# Side-chain changes in a minibinder against a DUF3224 protein

The target is a bacterial DUF3224 domain-containing protein.

Target sequence: MKNHQLTAQGTFEVKLTPEGEDKVGGIIFGKYSVEKKFRGDLEAASTVDMLSATSDDGSGAYVAIERVNGTLHGRSGSFVLMHNGTRTKTSQQLTITAVPGCGAGELVGLEGTMTINIVEGEHFYDFEYSLPK

Starting binder sequence: SPPRRFTRESLELFKRAARRRIKSRKLAEMFISIAEEFYREFPGGSVDSIIAAVYAAFMAFGPLSPEERRALDEALEEVRR

Predicted starting complex, target first:
Amino acid sequence: MKNHQLTAQGTFEVKLTPEGEDKVGGIIFGKYSVEKKFRGDLEAASTVDMLSATSDDGSGAYVAIERVNGTLHGRSGSFVLMHNGTRTKTSQQLTITAVPGCGAGELVGLEGTMTINIVEGEHFYDFEYSLPK
Amino acid sequence: SPPRRFTRESLELFKRAARRRIKSRKLAEMFISIAEEFYREFPGGSVDSIIAAVYAAFMAFGPLSPEERRALDEALEEVRR
């Protein structure tokens, strides 16, 4: 029998700050920091270290490591998320998953996957997660 | 030829295009703030560099609807020209 997954939901605010870039051929390699503030079932702040590659037509990808600190359904601690995102002219995908072994405090052993959406310019998250017994 | 510089005029053009084309005011202002930060932090930066920064933010902030995606693409194209 598998562990029951829990769902945390809410909103977040973001700020992206450019940190540097390099251009090679028609591709721009970007480095950014992103700050987030989560509200709702996750009450937390995070920082994101982000690297991207963007072509002339806007197609590209990014990867990131996000360090989260706060409370998740009342459990205090920290955890790490990893991001993988791609974009083409007609498609977009994004996965955000908990980094193994990086939960701390009351969140040791945290596993999960986050999805995010924008509705009318407001950012929402759904975090499907589990904790060991 | 040398890369086209992102100027104060470029920034104002993008701000007008984004506000006109992107229906969500919050979303438009979010992308505008990215362009403003780039202009402030990287004087002498290129138009291509700001476009890349906006697309990076797009990838990281969540999926846009096809309508929102088209609006952003069109606003950025106005700056490129």
């Amino acid at each position: 029998m598998k562990n029951h997954q829990l769902t945390a939901q809410g909103t977040f605010e973001v700020k992206l700050t450019p940190e540097g870039e390099d251009k090679v051929g028609g591709i721009i390699f970007g480095k950014y920091s992103v700050e987030k503030k989560f509200r709702g079932d996750l009450e937390a702040a995070s920082t994101v270290d982000m690297l991207s590659a963007t072509s002339d037509d806007g197609s590209g990808a990014y990867v990131a490591i996000e360090r989260v600190n706060g409370t998740l359904h009342g459990r205090s601690g920290s955890f790490v998320l990893m991001h993988n995102g791609t974009r083409t002219k007609t498609s977009q995908q994004l996965t955000i998953t908990a980094v193994p072994g990086c939960g701390a405090g009351e969140l040791v052993g945290l596993e999960g996957t986050m999805t995010i959406n924008i509705v009318e310019g407001e950012h929402f998250y759904d975090f499907e997660y589990s904790l060991p017994k | 030829s040398p890369p086209r510089r992102f100027t104060r005029e470029s920034l104002e053009l993008f701000k007008r295009a984004a506000r006109r084309r992107i229906k969500s005011r919050k979303l438009a202002e979010m992308f505008i703030s990215i362009a403003e930060e780039f202009y402030r932090e990287f004087p002498g930066g290129s138009v291509d560099s700001i476009i890349a920064a906006v697309y990076a933010a797009f990838m990281a902030f969540g999926p846009l609807s096809p309508e929102e995606r088209r609006a952003l693409d069109e606003a950025l194209e106005e700056v490129r020209r």

All structures and binding outcomes here are computed predictions, not measurements.

## Glutamine in place of Lys26, tryptophan in place of Met59

With glutamine in place of Lys26 and tryptophan in place of Met59, predicted binding is essentially unaltered. Gln26 only grazes target Gly121. Trp59 reaches target Met50 and Gly85 but leaves Gly60 and Ala61, while binder Ala60 loses target Met50 and Tyr62. The larger ring seems merely to redistribute packing, and the starting design remains the current lead.

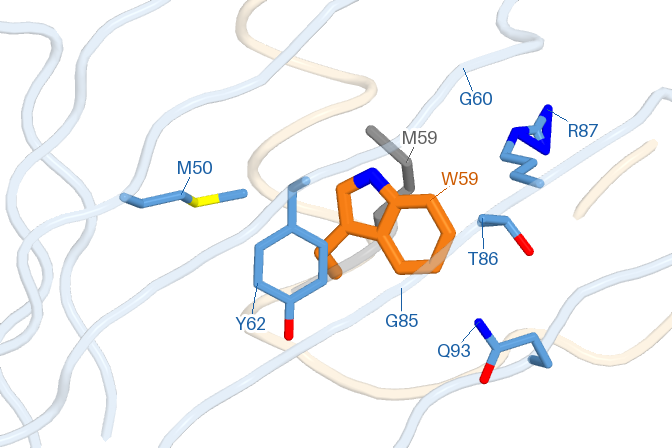
Tryptophan (orange) in place of Met59 (gray), with target residues including Met50, Tyr62 and Arg87 in blue. In every panel, a dashed line is a polar contact in that particular model; a bond that most other predictions lack is treated as absent in the text.

## Glutamine in place of Leu27

If the binder takes glutamine in place of Leu27, the complex is expected to form about as readily. Either side chain only brushes target Ile118 and Gly121, which may explain why added polarity matters little here.

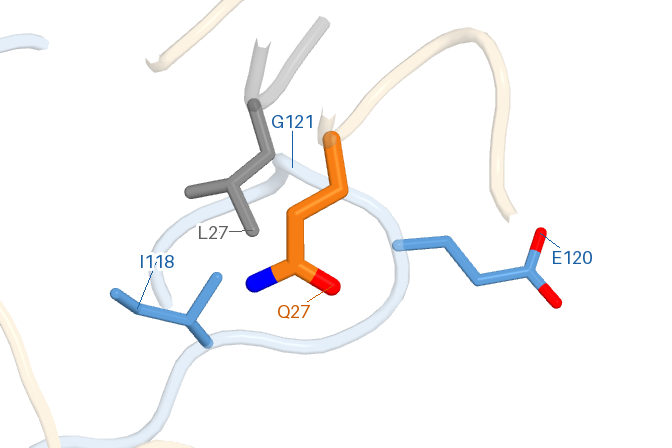
Glutamine in place of Leu27, with target Ile118, Glu120 and Gly121.

## Alanine in place of Phe58

Alanine in place of Phe58 is a predicted improvement and gives a new current lead. The phenylalanine lies against target Arg87 and Gln92, whereas alanine makes no lasting contact. Binder Pro63 now meets target Gln92, and binder Arg69 hydrogen-bonds to the backbone of target Thr88. Removing the ring may let these neighbours settle against the target.

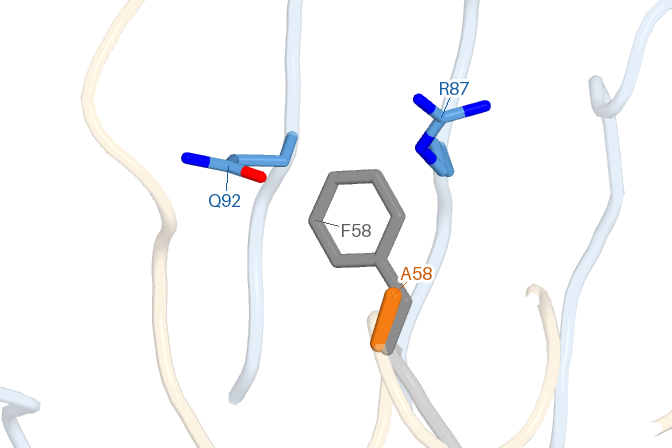
Alanine in place of Phe58, with target Arg87 and Gln92.

## Methionine in place of Phe42 and Leu64

The mutant with methionine in place of both Phe42 and Leu64 is modelled as binding much like the current lead. Met42 keeps target Pro18 but loses Glu19 and Gly20. Position 64 still bonds to target Gln92 through its own backbone, which needs no particular side chain.

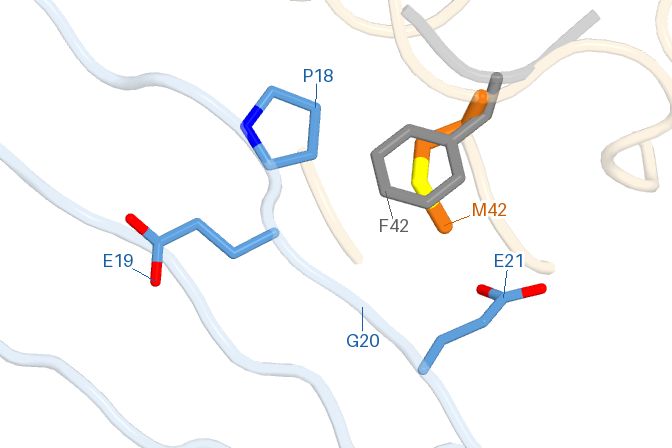
Methionine in place of Phe42, with target Pro18, Glu19 and Gly20.

## Leucine in place of Asp48, aspartate in place of Ala57

With leucine in place of Asp48 and aspartate in place of Ala57, predicted affinity goes down. Leu48 forfeits a salt bridge to target Lys23, and Asp57 presses a charge against the hydrophobic target Leu16. Either change in helix 3 could be responsible.

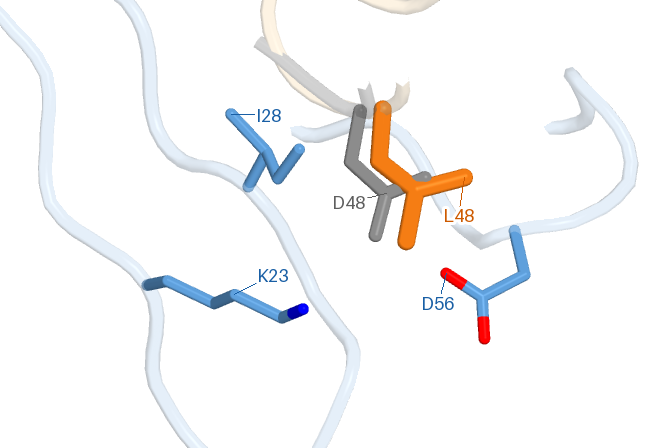
Leucine in place of Asp48, with target Lys23, Ile28 and Asp56.

## Glutamate in place of Met30, histidine in place of Ala52

For glutamate in place of Met30 and histidine in place of Ala52, the prediction is improved binding. Glu30 hydrogen-bonds to target His123, which methionine scarcely reaches. His52 keeps alanine's packing against target Ile28 and Thr54, and adds contact with Ser55 and hydrogen bonds to Thr54 and Asp56. Both changes find polar partners, so neither takes sole credit, and both are carried forward.

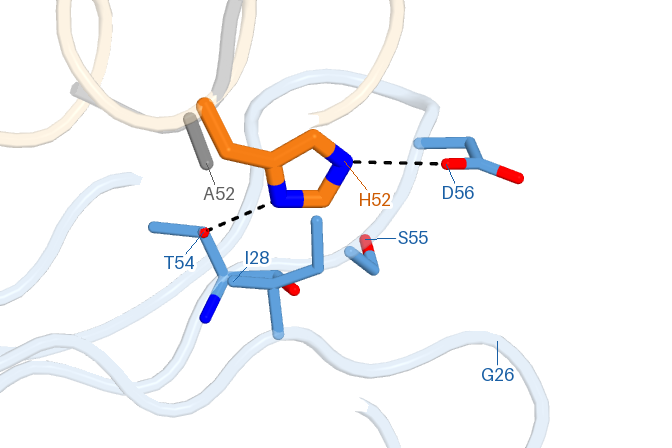
Histidine in place of Ala52, with target Ile28, Thr54, Ser55 and Asp56.

## Arginine in place of Glu41, lysine in place of Ser49

Given arginine in place of Glu41 and lysine in place of Ser49, the complex is expected to form more readily. Glu41 has no stable partner, but Arg41 lies along target Thr17, bonds to the Pro18 backbone and forms a salt bridge with Glu19. Lys49 rests on target Glu21 and bonds to its backbone, replacing serine's hydrogen bond to that residue. Binder Glu37 also gains a salt bridge to target Lys15. Long, positive side chains plausibly suit this acidic stretch of strand, and the mutant becomes the current lead.

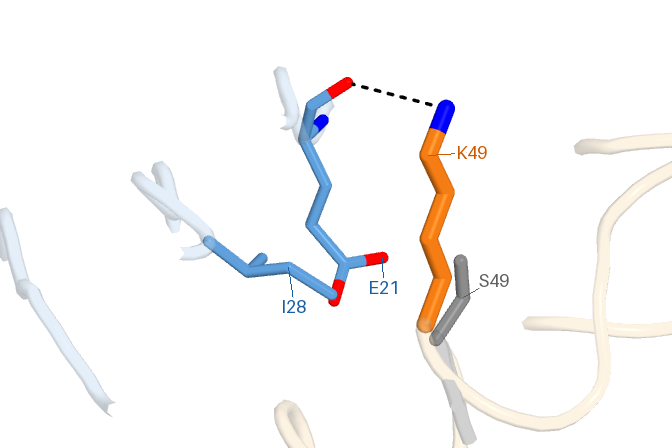
Lysine in place of Ser49, with target Glu21 and Ile28.

## Alanine in place of Ser24 and His52

Alanine in place of both Ser24 and His52 is predicted to be roughly neutral, so the current lead stands. Ala24 meets target Glu120 more fully than serine does. Ala52 still touches target Ile28 and Thr54 but lacks histidine's hydrogen bonds. Those bonds may be dispensable, or offset by gains such as a salt bridge from binder Lys26 to target Glu122.

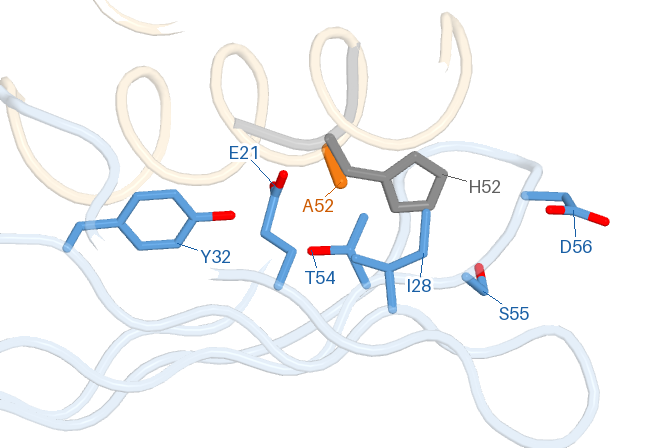
Alanine in place of His52, with target Ile28, Thr54 and Asp56.

## Tyrosine in place of His52, tryptophan in place of Glu68

The mutant with tyrosine in place of His52 and tryptophan in place of Glu68 is modelled as a far weaker binder. Tyr52 exchanges histidine's hydrogen bonds for bonding to the backbone of target Asp56. Trp68 presses on target Ile118, Glu120 and Gly121, a patch that glutamate hardly reaches. Bulk at either site may disturb the fit despite the added contact.

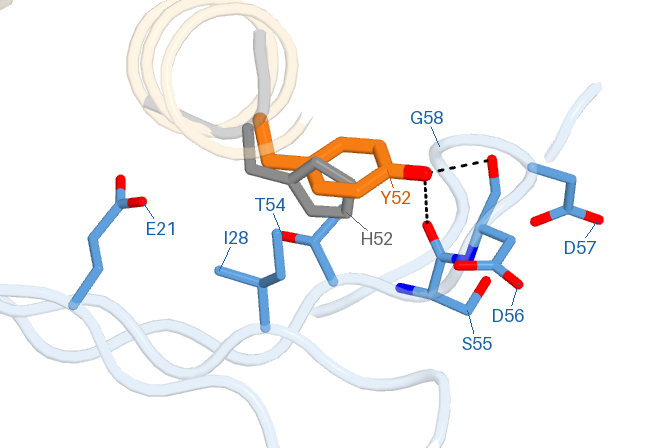
Tyrosine in place of His52, with target Ile28, Thr54, Ser55 and Asp56.

## Lysine in place of Ala57, aspartate in place of Arg69

With lysine in place of Ala57 and aspartate in place of Arg69, predicted affinity falls sharply. Asp69 turns a like-charge pairing with target Arg87 into a salt bridge, but loses arginine's bonds to the backbone of target Thr88 and Lys89. Lys57 brings a long, charged side chain against target Leu16. One or both costs apparently outweigh the new bridge.

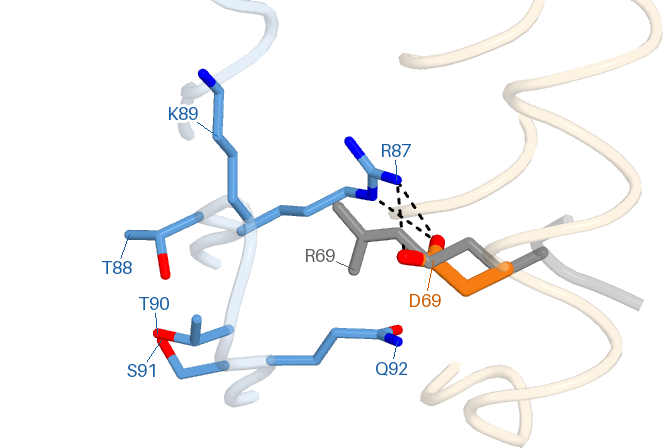
Aspartate in place of Arg69, with target Arg87, Thr88 and Lys89.

## Aspartate in place of Glu37, leucine in place of Asp48

For aspartate in place of Glu37 and leucine in place of Asp48, the prediction is impaired binding. The shorter Asp37 retains the salt bridge to target Lys15 but no longer packs against it or Thr17. Leu48 again gives up target Lys23, a likely cost, although this change is never made alone.

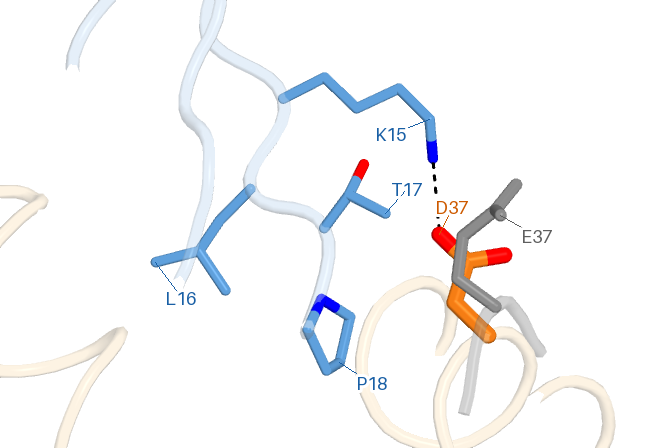
Aspartate in place of Glu37, with target Lys15 and Thr17.

## Phenylalanine in place of Glu37, leucine in place of Arg80

If the binder carries phenylalanine in place of Glu37 and leucine in place of Arg80, the complex is expected to form less readily. Phe37 lies on target Thr17 and Pro18 without bridging to Lys15, and binder Arg41 loses its hold on target Thr17, Pro18 and Glu19. Leu80 sheds only a faint contact with target Asp56, so the disrupted polar network is the likelier cause.

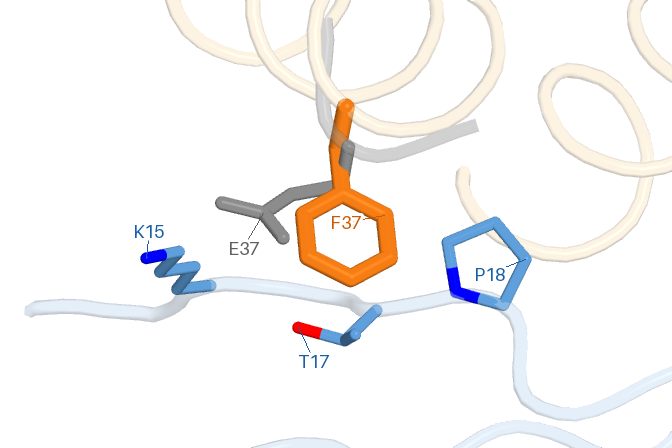
Phenylalanine in place of Glu37, with target Lys15, Thr17 and Pro18.

## Asparagine in place of Ser24, valine in place of Leu64

Asparagine in place of Ser24 with valine in place of Leu64 is a predicted setback. Both firm up marginal contacts: Asn24 bonds to the backbone of target Glu120, and Val64 sits against target Ile118. These local gains do not explain the result, though elsewhere binder Glu37 loses its salt bridge to target Lys15.

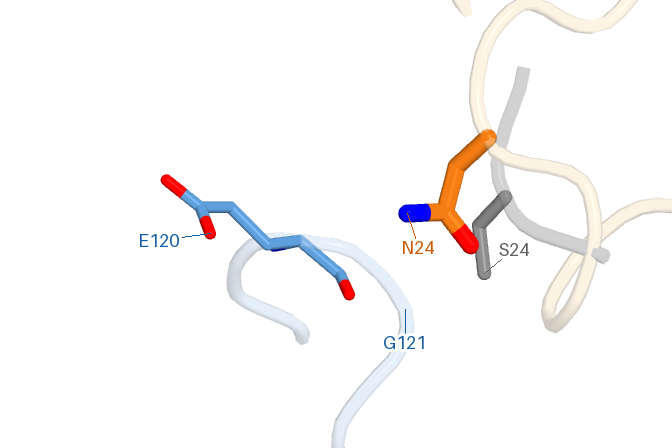
Asparagine in place of Ser24, with target Glu120 and Gly121.

## Glutamate in place of Ala57, lysine in place of Arg69

The mutant with glutamate in place of Ala57 and lysine in place of Arg69 is modelled as a weaker binder. Glu57 sets a charge against target Leu16, which alanine only skims. Lys69 stays near the like-charged target Arg87 and keeps the bond to the Lys89 backbone, but loses that to Thr88. Either could contribute.

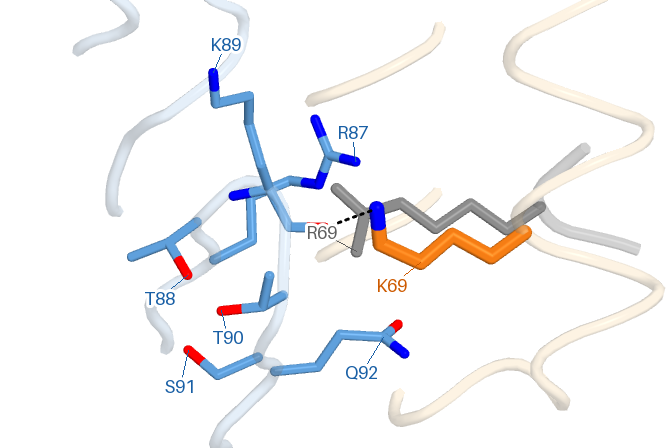
Lysine in place of Arg69, with target Arg87, Thr88 and Lys89.

## Aspartate in place of Glu30, tyrosine in place of Arg69

With aspartate in place of Glu30 and tyrosine in place of Arg69, computed affinity drops. Asp30 still bonds to target His123 but no longer packs against it. Tyr69 rests on target Arg87 without bonding to the adjoining loop, and binder Asp73 loses its salt bridge to that arginine. Relief of like-charge pairings seems not to repay these losses.

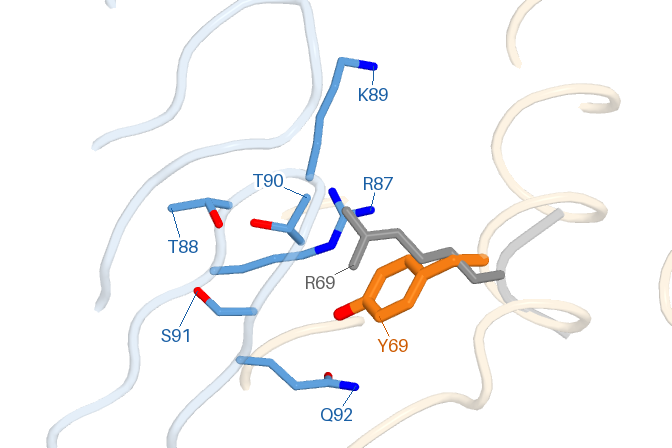
Tyrosine in place of Arg69, with target Arg87, Thr88 and Lys89.

## Leucine in place of His52

For leucine in place of His52, the prediction is greatly impaired binding. Leucine keeps contact with target Ile28 and Thr54 but loses histidine's hydrogen bonds. Since alanine also lacks them and is tolerated alongside Ala24, their loss is probably not the whole explanation. A branched, nonpolar side chain may crowd this polar patch while offering nothing in return.

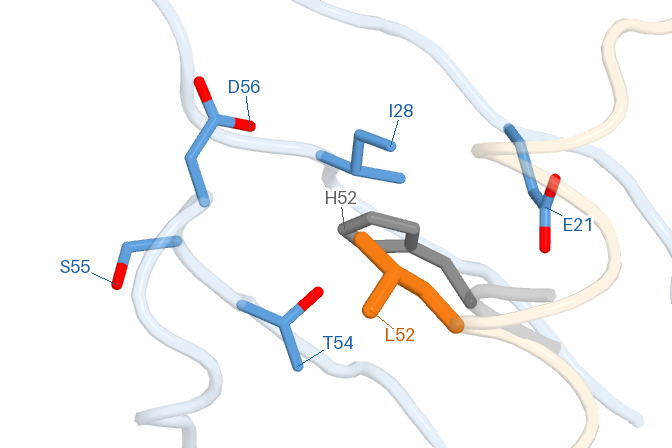
Leucine in place of His52, with target Ile28, Thr54 and Asp56.

## Histidine in place of Phe61

Given histidine in place of Phe61, the complex is expected to form less readily. His61 preserves the contacts with target Val14 and His123 but loses Leu16. The smaller, more polar ring probably covers this hydrophobic patch less well.

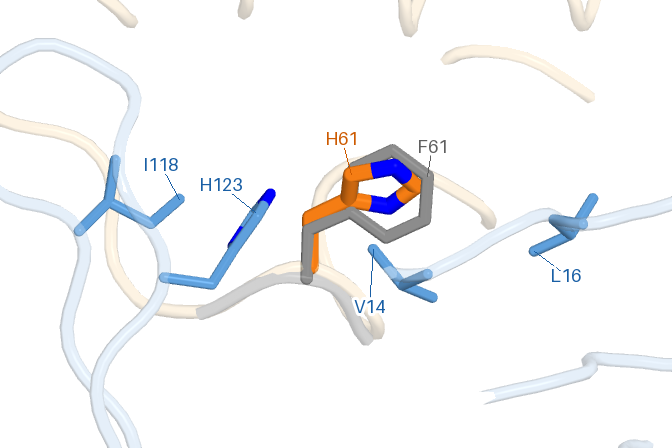
Histidine in place of Phe61, with target Val14, Leu16 and His123.

## The final design and the target's preferences

The best design has glutamate in place of Met30, arginine in place of Glu41, lysine in place of Ser49, histidine in place of Ala52 and alanine in place of Phe58. It is predicted to bind far better than the start, with a confidently modelled interface.

Final binder sequence: SPPRRFTRESLELFKRAARRRIKSRKLAEEFISIAEEFYRRFPGGSVDKIIHAVYAAAMAFGPLSPEERRALDEALEEVRR

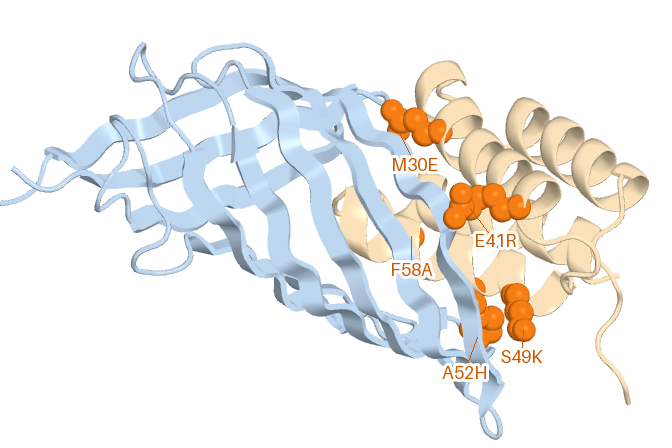
The final complex, with the target pale blue, the binder pale orange and side chains that differ from the start as orange spheres.

The predictions favor a hydrophobic centre on binder helix 3, where Met59 and Ala60 meet target Tyr62 and binder Phe61 covers target Val14 and Leu16. Small side chains suit binder positions 57 and 58. Position 52 accepts a hydrogen-bonding histidine, or apparently a small alanine.

Around this centre, they favor charged side chains that reach polar partners. Binder Glu30, Glu37, Arg41, Asp48 and Lys49 meet target His123, Lys15, Glu19, Lys23 and Glu21, respectively. Binder Arg69 holds the backbone of target Thr88 and Lys89, while binder Asp73 pairs with target Arg87.

Single changes argue against leucine at binder position 52, phenylalanine at 58 and histidine at 61. Paired changes suggest, less firmly, avoiding a charge at 57, large aromatic rings at 52 and 68 together, and replacement of Glu37, Asp48 or Arg69.